# Mutating a nanobody against a jacalin-type lectin domain

The starting design is a 117-residue nanobody that meets its target, a jacalin-type lectin domain-containing protein from Caryophyllales, with all three CDRs and part of its framework. All structures and binding effects here are predictions drawn from modelled interfaces, and none has been measured.

Target: MAQAIAQKHMTEQYGPYGSQCPENYSFKLQEGESIKEVIVRHGFIVDAIGFVVAKPCGGTYTKMFGGTCGNESKIVLKCGEKITRISGTYGNYVYQGGQCLIATMKIHTNLCPNGYGPFGQGKGIEGTAKDFSSPCTLDGPIVGVFGRHHNYLESVGIFVEKKDCPCA

Starting nanobody: QVQLQESGGGLVQAGGSLRLSCAASGSIDSLEFMGWYRQAPGKQRELVAVIGRVRIFYADSVKGRFTISRDNAKNTVYLQMDSLRPEDTAVYYCNAVEDVHIVDDYWGQGTQVTVSS

Structure prediction before any mutation:
């Protein structure tokens, strides 16, 4: 008997890390989409995160969250490479009135488990910046992000899609 | 192309005062913020105070005891340190931030402040 065993996709959330003020962005891959590139704008701190997304019918689009300042770094994901974890630091940025924001970030993948980065220098943070690390998701890759942003990336959380195997 | 020269450090007894100065020279028209950091032995460098065009920020550990000020005509920033404690002992560094949109900042060589009990 075939069960109703099309794998059921469960979306879990982790975070957000950083500012705990109300969230104002979210992004999640649509069915059949894939992330081709991760874009990080950064300088003293993390200004923005973004993604180049391939559509199932061809073509790409880009989603950016944060400001337009800082230097751009791009991670071009290899064939089979999936984002599995984000890590970094956050704290109160003195040059923006103590605004809590993401100070440094690494992007971890199944092919780069130690992570790309760090992005952001962690400068201008009051006191000691706080660490964060999302759960590693080798069985269910990161399919999106959410959090708060304006001229900087103030918080970041992840959406993780997990596939449940049906029971026999 | 921005040079920062600190002065005013030294040895002082607890409860005493010092005034640090930092004069900026060179290509100074682009500076948005100036300020002070400090580093005690075996610890990470930490922010003390910054001053911009309209905003001043103090670390919690120095609020009410330290006052940052700026003389725009001399391009000089001052740190008045009152009610000094032994835990304020550190090398104090002047810092200037050119354009907050990019990665550029400048540092002085540092001046030692030692507060004896």
């Amino acid at each position: 008997m075939a069960q109703a065993i099309a794998q059921k996709h469960m979306t879990e959330q982790y975070g957000p890390y950083g500012s705990q003020c109300p969230e104002n962005y979210s992004f999640k891959l649509q069915e059949g989409e894939s992330i081709k590139e991760v874009i990080v704008r950064h300088g003293f701190i993390v200004d923005a995160i973004g993604f180049v997304v391939a559509k199932p019918c061809g073509g790409t689009y880009t989603k950016m969250f944060g400001g337009t300042c800082g230097n751009e770094s791009k991670i071009v994901l290899k064939c089979g490479e999936k984002i599995t974890r984000i890590s970094g630091t956050y704290g109160n940025y003195v040059y923006q009135g103590g605004q809590c924001l993401i100070a440094t970030m690494k992007i971890h993948t199944n092919l780069c488990p130690n992570g790309y980065g760090p992005f952001g220098q962690g400068k201008g943070i009051e006191g000691t910046a706080k660490d964060f690390s999302s759960p590693c998701t080798l069985d269910g890759p990161i399919v999106g992000v959410f959090g708060r942003h304006h001229n900087y990336l103030e918080s970041v959380g992840i959406f993780v899609e997990k596939k449940d195997c049906p029971c026999a | 192309q921005v040079q920062l020269q600190e002065s005013g450090g030294g040895l002082v007894q607890a409860g005493g005062s010092l005034r640090l100065s930092c004069a900026a020279s060179g290509s100074i028209d682009s500076l948005e913020f100036m300020g002070w950091y400090r580093q005690a032995p075996g610890k990470q460098r930490e922010l003390v105070a910054v001053i911009g065009r309209v905003r001043i920020f103090y670390a919690d550990s120095v609020k009410g005891r330290f006052t940052i000020s700026r003389d725009n005509a001399k391009n000089t920033v001052y740190l008045q340190m009152d009610s000094l404690r032994p835990e304020d002992t550190a090398v104090y560094y002047c810092n200037a931030v050119e354009d907050v949109h990019i990665v550029d900042d400048y540092w002085g060589q540092g001046t030692q402040v030692t507060v004896s009990s």

Residues are numbered sequentially along each chain, without an antibody numbering scheme. The nanobody's F33, Y37, V50, N95 and V97 gather around the target's Y95, while its L47 and F57 lie against the target's V94. CDR3 also reaches the target's G43, F44, C69, G70, Q121 and K123. Every mutation is in the nanobody, and each mutant is compared with its parent, the best design up to that point.

## V103→G

V103, in CDR3, rests against the target's G43 and Q121. Does V103→G make the nanobody a weaker predicted binder?

It is predicted to be much stronger, in fact, and becomes the parent. The backbone of G103 hydrogen-bonds to the target's Q121. The nanobody's V100 gains contact with the target's F44 and its I102 backbone bonds to N71, although Y37 loses its hydrogen bond to the target's Y95. Glycine's small size and flexibility probably let the loop settle more closely.

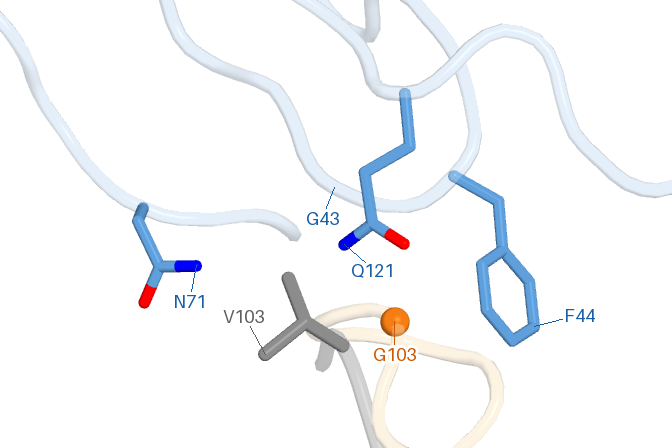
V103→G near the target's G43, F44, N71 and Q121, with the old side chain in gray, the new residue in orange and target residues in blue. Only one of the repeated predictions is pictured each time, with dashes for its possible hydrogen bonds; some don't hold up in repeat predictions, and the text doesn't count them.

## N95→Y + D105→Q

In CDR3, N95 now only grazes the target's Y95, while D105 lies against the target's F44 and forms a salt bridge with K123. Does N95→Y + D105→Q undermine the parent's modelled binding?

Yes, the prediction is far worse, and the parent stays. The mutant has no reliable placement on the target, so its contacts cannot be read. Glutamine lacks the charge for a salt bridge and tyrosine may crowd its surroundings, but either could be responsible.

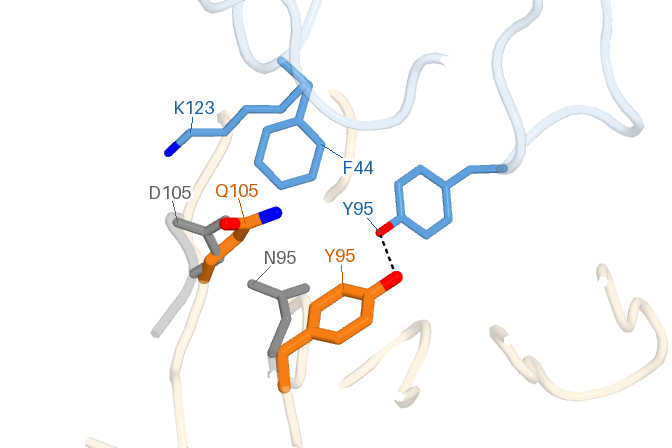
N95→Y + D105→Q with the target's F44, Y95 and K123.

## H101→I + I102→F

H101, in CDR3, touches the target's C69 and shares a backbone hydrogen bond with G70. The backbone of neighboring I102 bonds to the target's N71. Would H101→I + I102→F strengthen the predicted grip?

No, the predicted grip weakens, and both mutations are dropped. I101 still touches C69 but lacks the G70 bond, while F102 lies against G70 and keeps the N71 bond. Losing histidine's polar ring or adding phenylalanine's bulk may suit this spot poorly, though the contacts do not settle the cause.

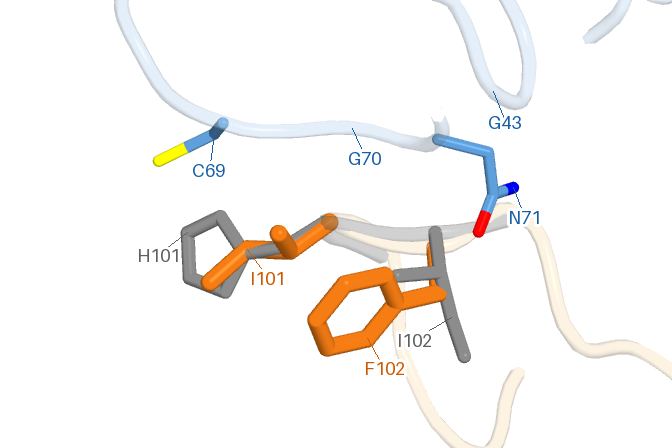
H101→I + I102→F with the target's G43, C69, G70 and N71.

## F33→I + D104→I

F33, in CDR1, sits against the target's Y95, and D104, in CDR3, only brushes the target's F44. Is predicted binding gained or reduced with F33→I + D104→I?

It is gained in the model, and this mutant becomes the parent. I33 still meets Y95 and I104 remains marginal to F44, so the contacts do not explain the gain. Removing a charge near a hydrophobic ring might help, but neither mutation is tested alone.

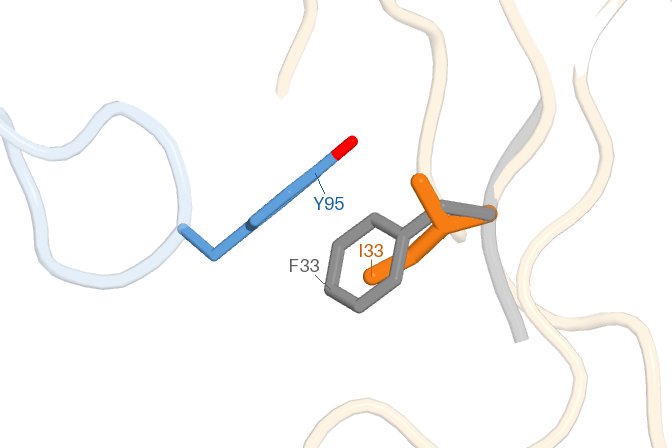
F33→I beside the target's Y95.

## I102→L + D105→E

I102 now touches the target's G70 as well as bonding to N71 through its backbone. D105 lies against the target's F44 and K123 and pairs with the lysine's charge. Is predicted binding preserved, improved or reduced following I102→L + D105→E?

Predicted binding is reduced, so the parent stays. L102 keeps the isoleucine's contacts. E105 retains the salt bridge and the F44 contact but no longer nestles against K123, and the nanobody's H101 loses its backbone bond to G70. Glutamate's extra length may fit less well despite its matching charge, although this pair alone cannot show that.

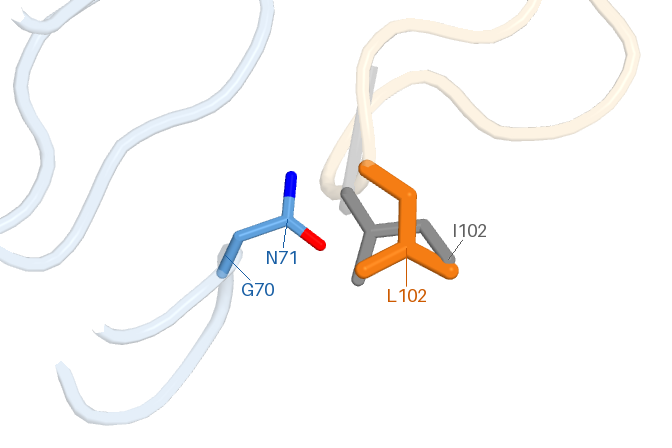
I102→L beside the target's G70 and N71.

## I33→F + I102→L

I33 contacts the target's Y95, and I102 touches G70 and bonds to N71. Does I33→F + I102→L leave a weaker predicted binder?

No, the predicted binder is stronger, and it becomes the parent. Both new residues keep those contacts, and the nanobody's V97 regains contact with the target's Y95. The restored ring may organize the pocket around that tyrosine, but the credit could also belong to leucine.

The gain comes even though H101 loses its G70 bond and D105 loses its close packing on K123. Those losses therefore cannot alone explain the previous mutant, which shifts suspicion toward E105 itself.

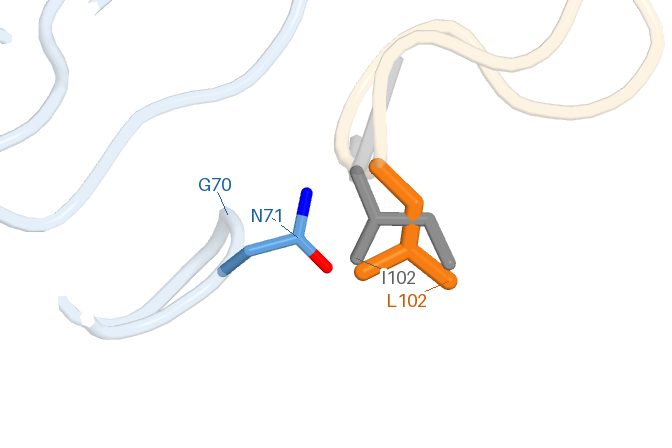
I102→L with the target's G70 and N71.

## I104→V + D105→L

I104 makes only glancing contact with the target's F44, while D105 leans on F44 and forms the salt bridge with K123. Does I104→V + D105→L undermine what the parent is predicted to do well?

Yes, predicted binding falls sharply, and the mutant is set aside. V104 stays peripheral, and L105 keeps the F44 contact but cannot pair with lysine. New contacts from the nanobody's V50 to the target's V94, and from F57 to the target's G97 and G98, do not compensate. The missing salt bridge is the likeliest cause.

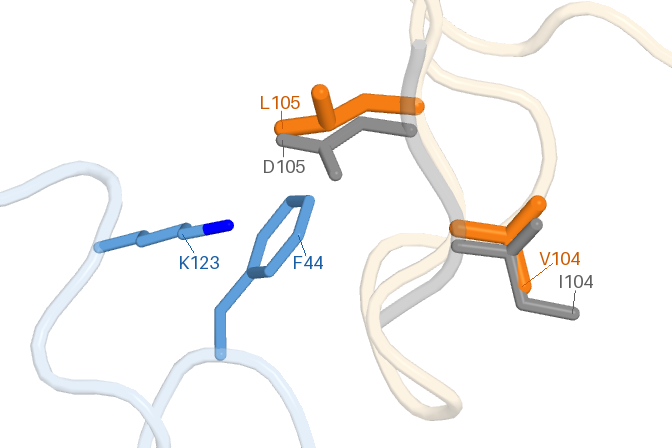
I104→V + D105→L with the target's F44 and K123.

## F33→Y + V97→P

F33 rests on the target's Y95, and V97, in CDR3, touches both F44 and Y95. Would F33→Y + V97→P tighten the modelled grip?

No, predicted binding stays roughly where it was, and the parent is retained. Y33 and P97 keep the same partners, probably because an aromatic ring and a compact nonpolar residue are preserved. The nanobody's Y37 and L47 reach the target's G124, and V100 forms a backbone bond with F44, without a net benefit.

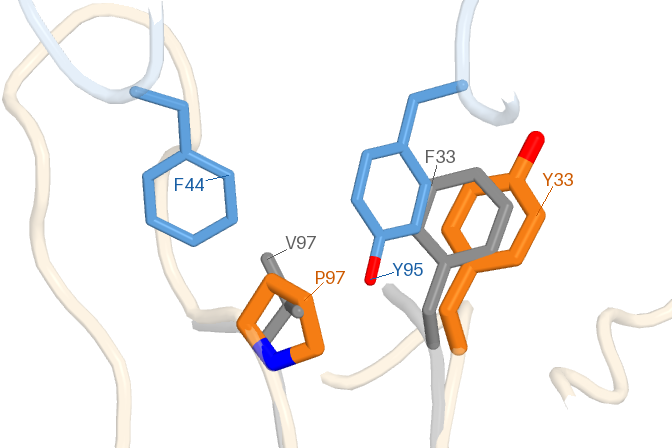
F33→Y + V97→P with the target's F44 and Y95.

## V100→D + G103→H

V100, in CDR3, lies against the target's F44 and Y95, while the G103 backbone bonds to Q121. Does V100→D + G103→H gain or reduce predicted binding?

It greatly reduces predicted binding, and the parent stays. Yet new contacts abound. D100 touches the target's F44 and Y93 and hydrogen-bonds to Y93, Y152 and the F44 backbone. H103 presses against G43, F44, Q121 and K123, bonding to the last. The nanobody's Y37 and H101 also add hydrogen bonds.

However, the Q121 backbone bond and position 100's contact with Y95 are gone. Histidine may crowd the loop, and burying aspartate among aromatic rings may cost more than its bonds repay.

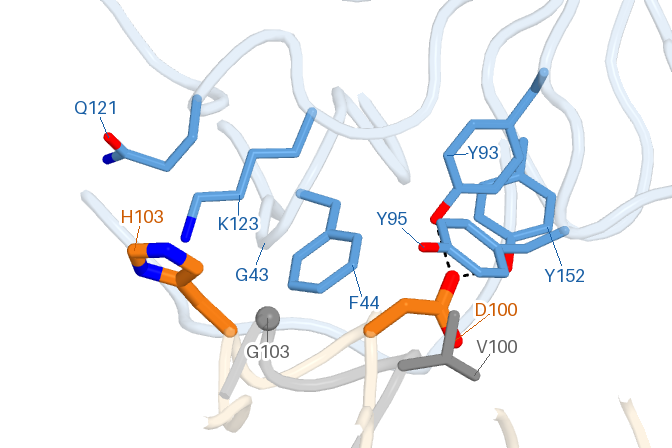
V100→D + G103→H with the target's G43, F44, Y93, Y95, Q121, K123 and Y152.

## R55→F + G103→S

R55, in CDR2, skims the target's Y95, Q96 and G97, and G103 makes its backbone bond to Q121. Is modelled binding preserved, improved or reduced after R55→F + G103→S?

It is reduced in the prediction, so neither mutation is kept. F55 only skims the target's V94. S103 touches G43 and F44 and bonds to the F44 backbone, but the Q121 bond disappears, as does the bond from the nanobody's L102 to N71. Even a small side chain seems to shift the loop, though losing the arginine may contribute.

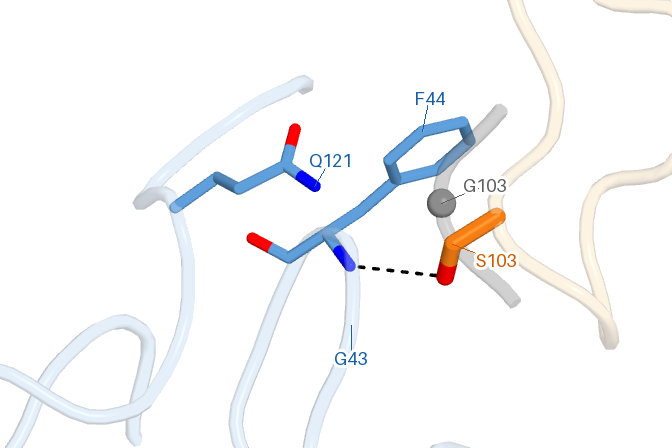
G103→S with the target's G43, F44 and Q121.

## V97→T + G103→I

V97 contacts the target's F44 and Y95, and G103 bonds to Q121. Does V97→T + G103→I make for a weaker binder in the model?

Yes, a far weaker predicted binder, and the parent stays. No dependable binding pose emerges. Isoleucine restores a branched side chain where removing valine helped, making it a plausible cause. Threonine's hydroxyl may also be unwelcome beside the aromatic rings.

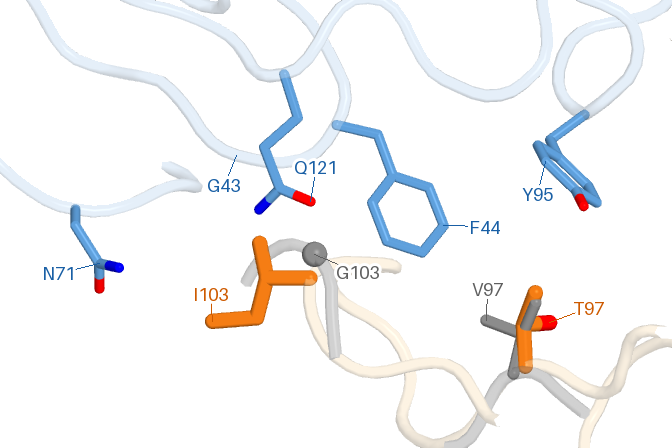
V97→T + G103→I with the target's G43, F44, N71, Y95 and Q121.

## F57→W + V100→R

F57, in CDR2, lies against the target's V94 and E126, and V100 against F44 and Y95. Does F57→W + V100→R undermine the parent's predicted binding?

No, it builds on that predicted binding and becomes the parent. W57 meets the same residues with a larger ring. R100 keeps both aromatic contacts, adds Y93 and forms a backbone bond with F44. The nanobody's H101 now bonds to the target's D47 and touches Y152, while its L47 reaches G124.

Arginine's long chain and flat, positive tip plausibly suit aromatic rings better than aspartate does. Tryptophan may contribute too, and the two effects cannot be separated.

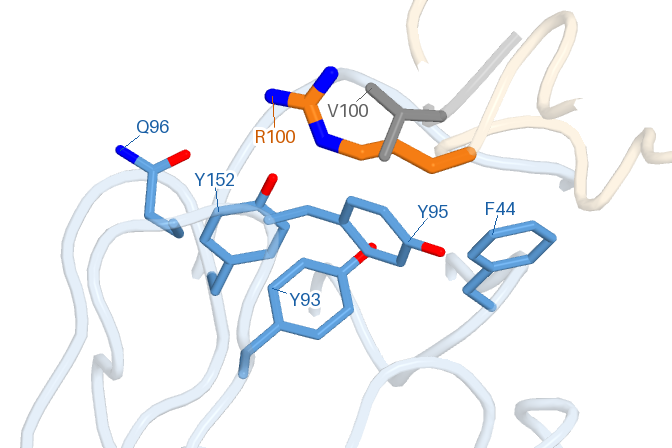
V100→R with the target's F44, Y93, Y95, Q96 and Y152.

## V97→L + D105→L

V97 touches the target's F44 and Y95, while D105 lies against F44 and K123 and makes the salt bridge. Would V97→L + D105→L strengthen the computed grip?

No, the computed grip is much weaker, and the mutant is dropped. L97 keeps both partners, but L105 retains only F44. The nanobody's R100 trades its F44 contacts for hydrogen bonds to Y93 and Y95, its H101 packs against D47, and its L47 leaves G124. The lost salt bridge is again the leading explanation, perhaps compounded by extra bulk at position 97.

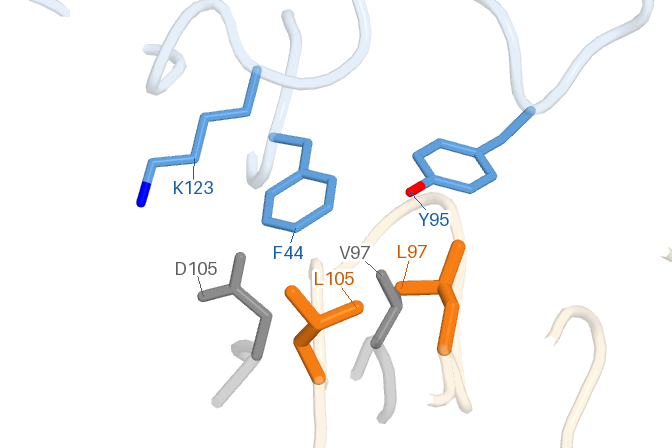
V97→L + D105→L with the target's F44, Y95 and K123.

## L31→F

L31, in CDR1, has no lasting contact with the target. Is predicted binding gained or reduced with L31→F?

Neither, as the prediction is about the same, and the parent stays. F31 makes no lasting contact either, so the ring probably has nothing on the target to engage.

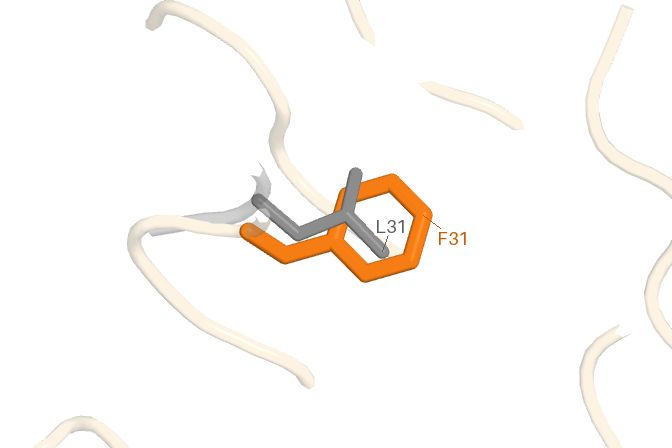
L31→F, with no target residue near enough to be drawn.

## L102→N + D105→L

The L102 backbone bonds to the target's N71, and D105 meets F44 and pairs with K123. Is predicted binding preserved, improved or reduced following L102→N + D105→L?

Predicted binding is greatly reduced, and the parent stays. N102 keeps the backbone bond and also packs against N71, while L105 touches F44 without the salt bridge. The nanobody's R100 gains a bond to the Y95 backbone but leaves Y93. D105→L has now accompanied a steep predicted loss with three different partner mutations, which strongly suggests that aspartate matters here.

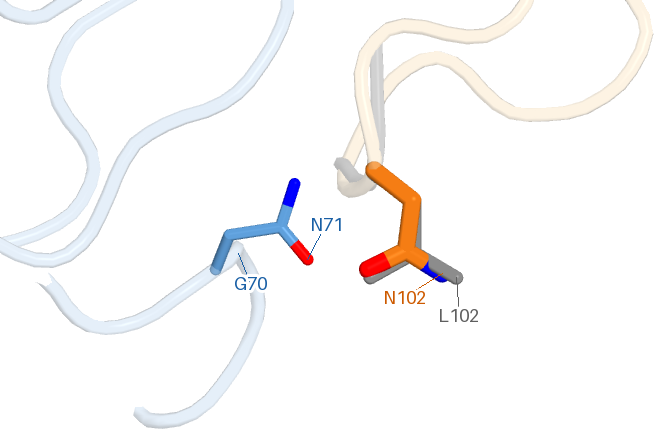
L102→N with the target's G70 and N71.

## The best design

The best design is the F57→W + V100→R mutant, which differs from the start by F57→W + V100→R + I102→L + G at position 103 + I at position 104, with F33 restored. Its interface is modelled with confidence, and it is predicted to bind far better than the starting nanobody.

Final nanobody: QVQLQESGGGLVQAGGSLRLSCAASGSIDSLEFMGWYRQAPGKQRELVAVIGRVRIWYADSVKGRFTISRDNAKNTVYLQMDSLRPEDTAVYYCNAVEDRHLGIDYWGQGTQVTVSS

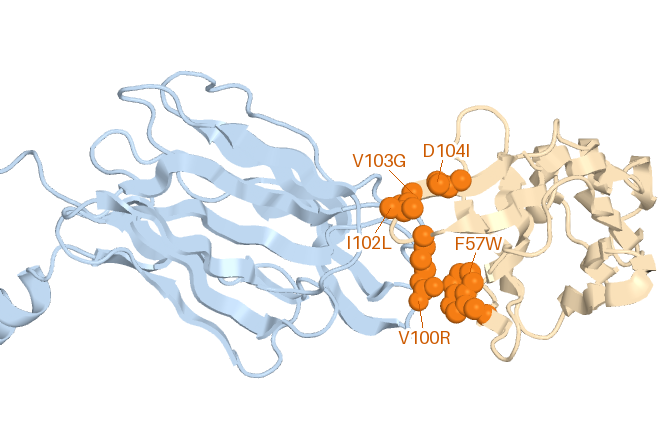
The whole final complex, with the target in pale blue, the nanobody in pale orange and side chains that differ from the start as orange spheres.

## What this target wants

The predictions favor a binder that surrounds the target's F44 and Y95. The nanobody does this with an aromatic ring at position 33, compact nonpolar residues at 50 and 97, and a long arginine at 100 that also reaches the target's Y93. Its R55 bonds to the Y95 backbone, while its L47 and W57 cover the target's V94. The support for R100 and W57 is joint.

In CDR3, the predictions favor glycine at 103, the only gain traced to a single mutation, and aspartate at 105, facing the target's K123. The backbones at 102 and 103 bond to the target's N71 and Q121, and H101 supplies a polar partner for D47. L102 and I104 belong to the best design, though their individual value is uncertain.

The predictions argue against adding a side chain at 103 or replacing D105, even with glutamate, and more tentatively against an acid at 100. Extra bulk at 31 brings no predicted benefit, and added contacts are not worth seeking at the expense of the loop's fit or the salt bridge.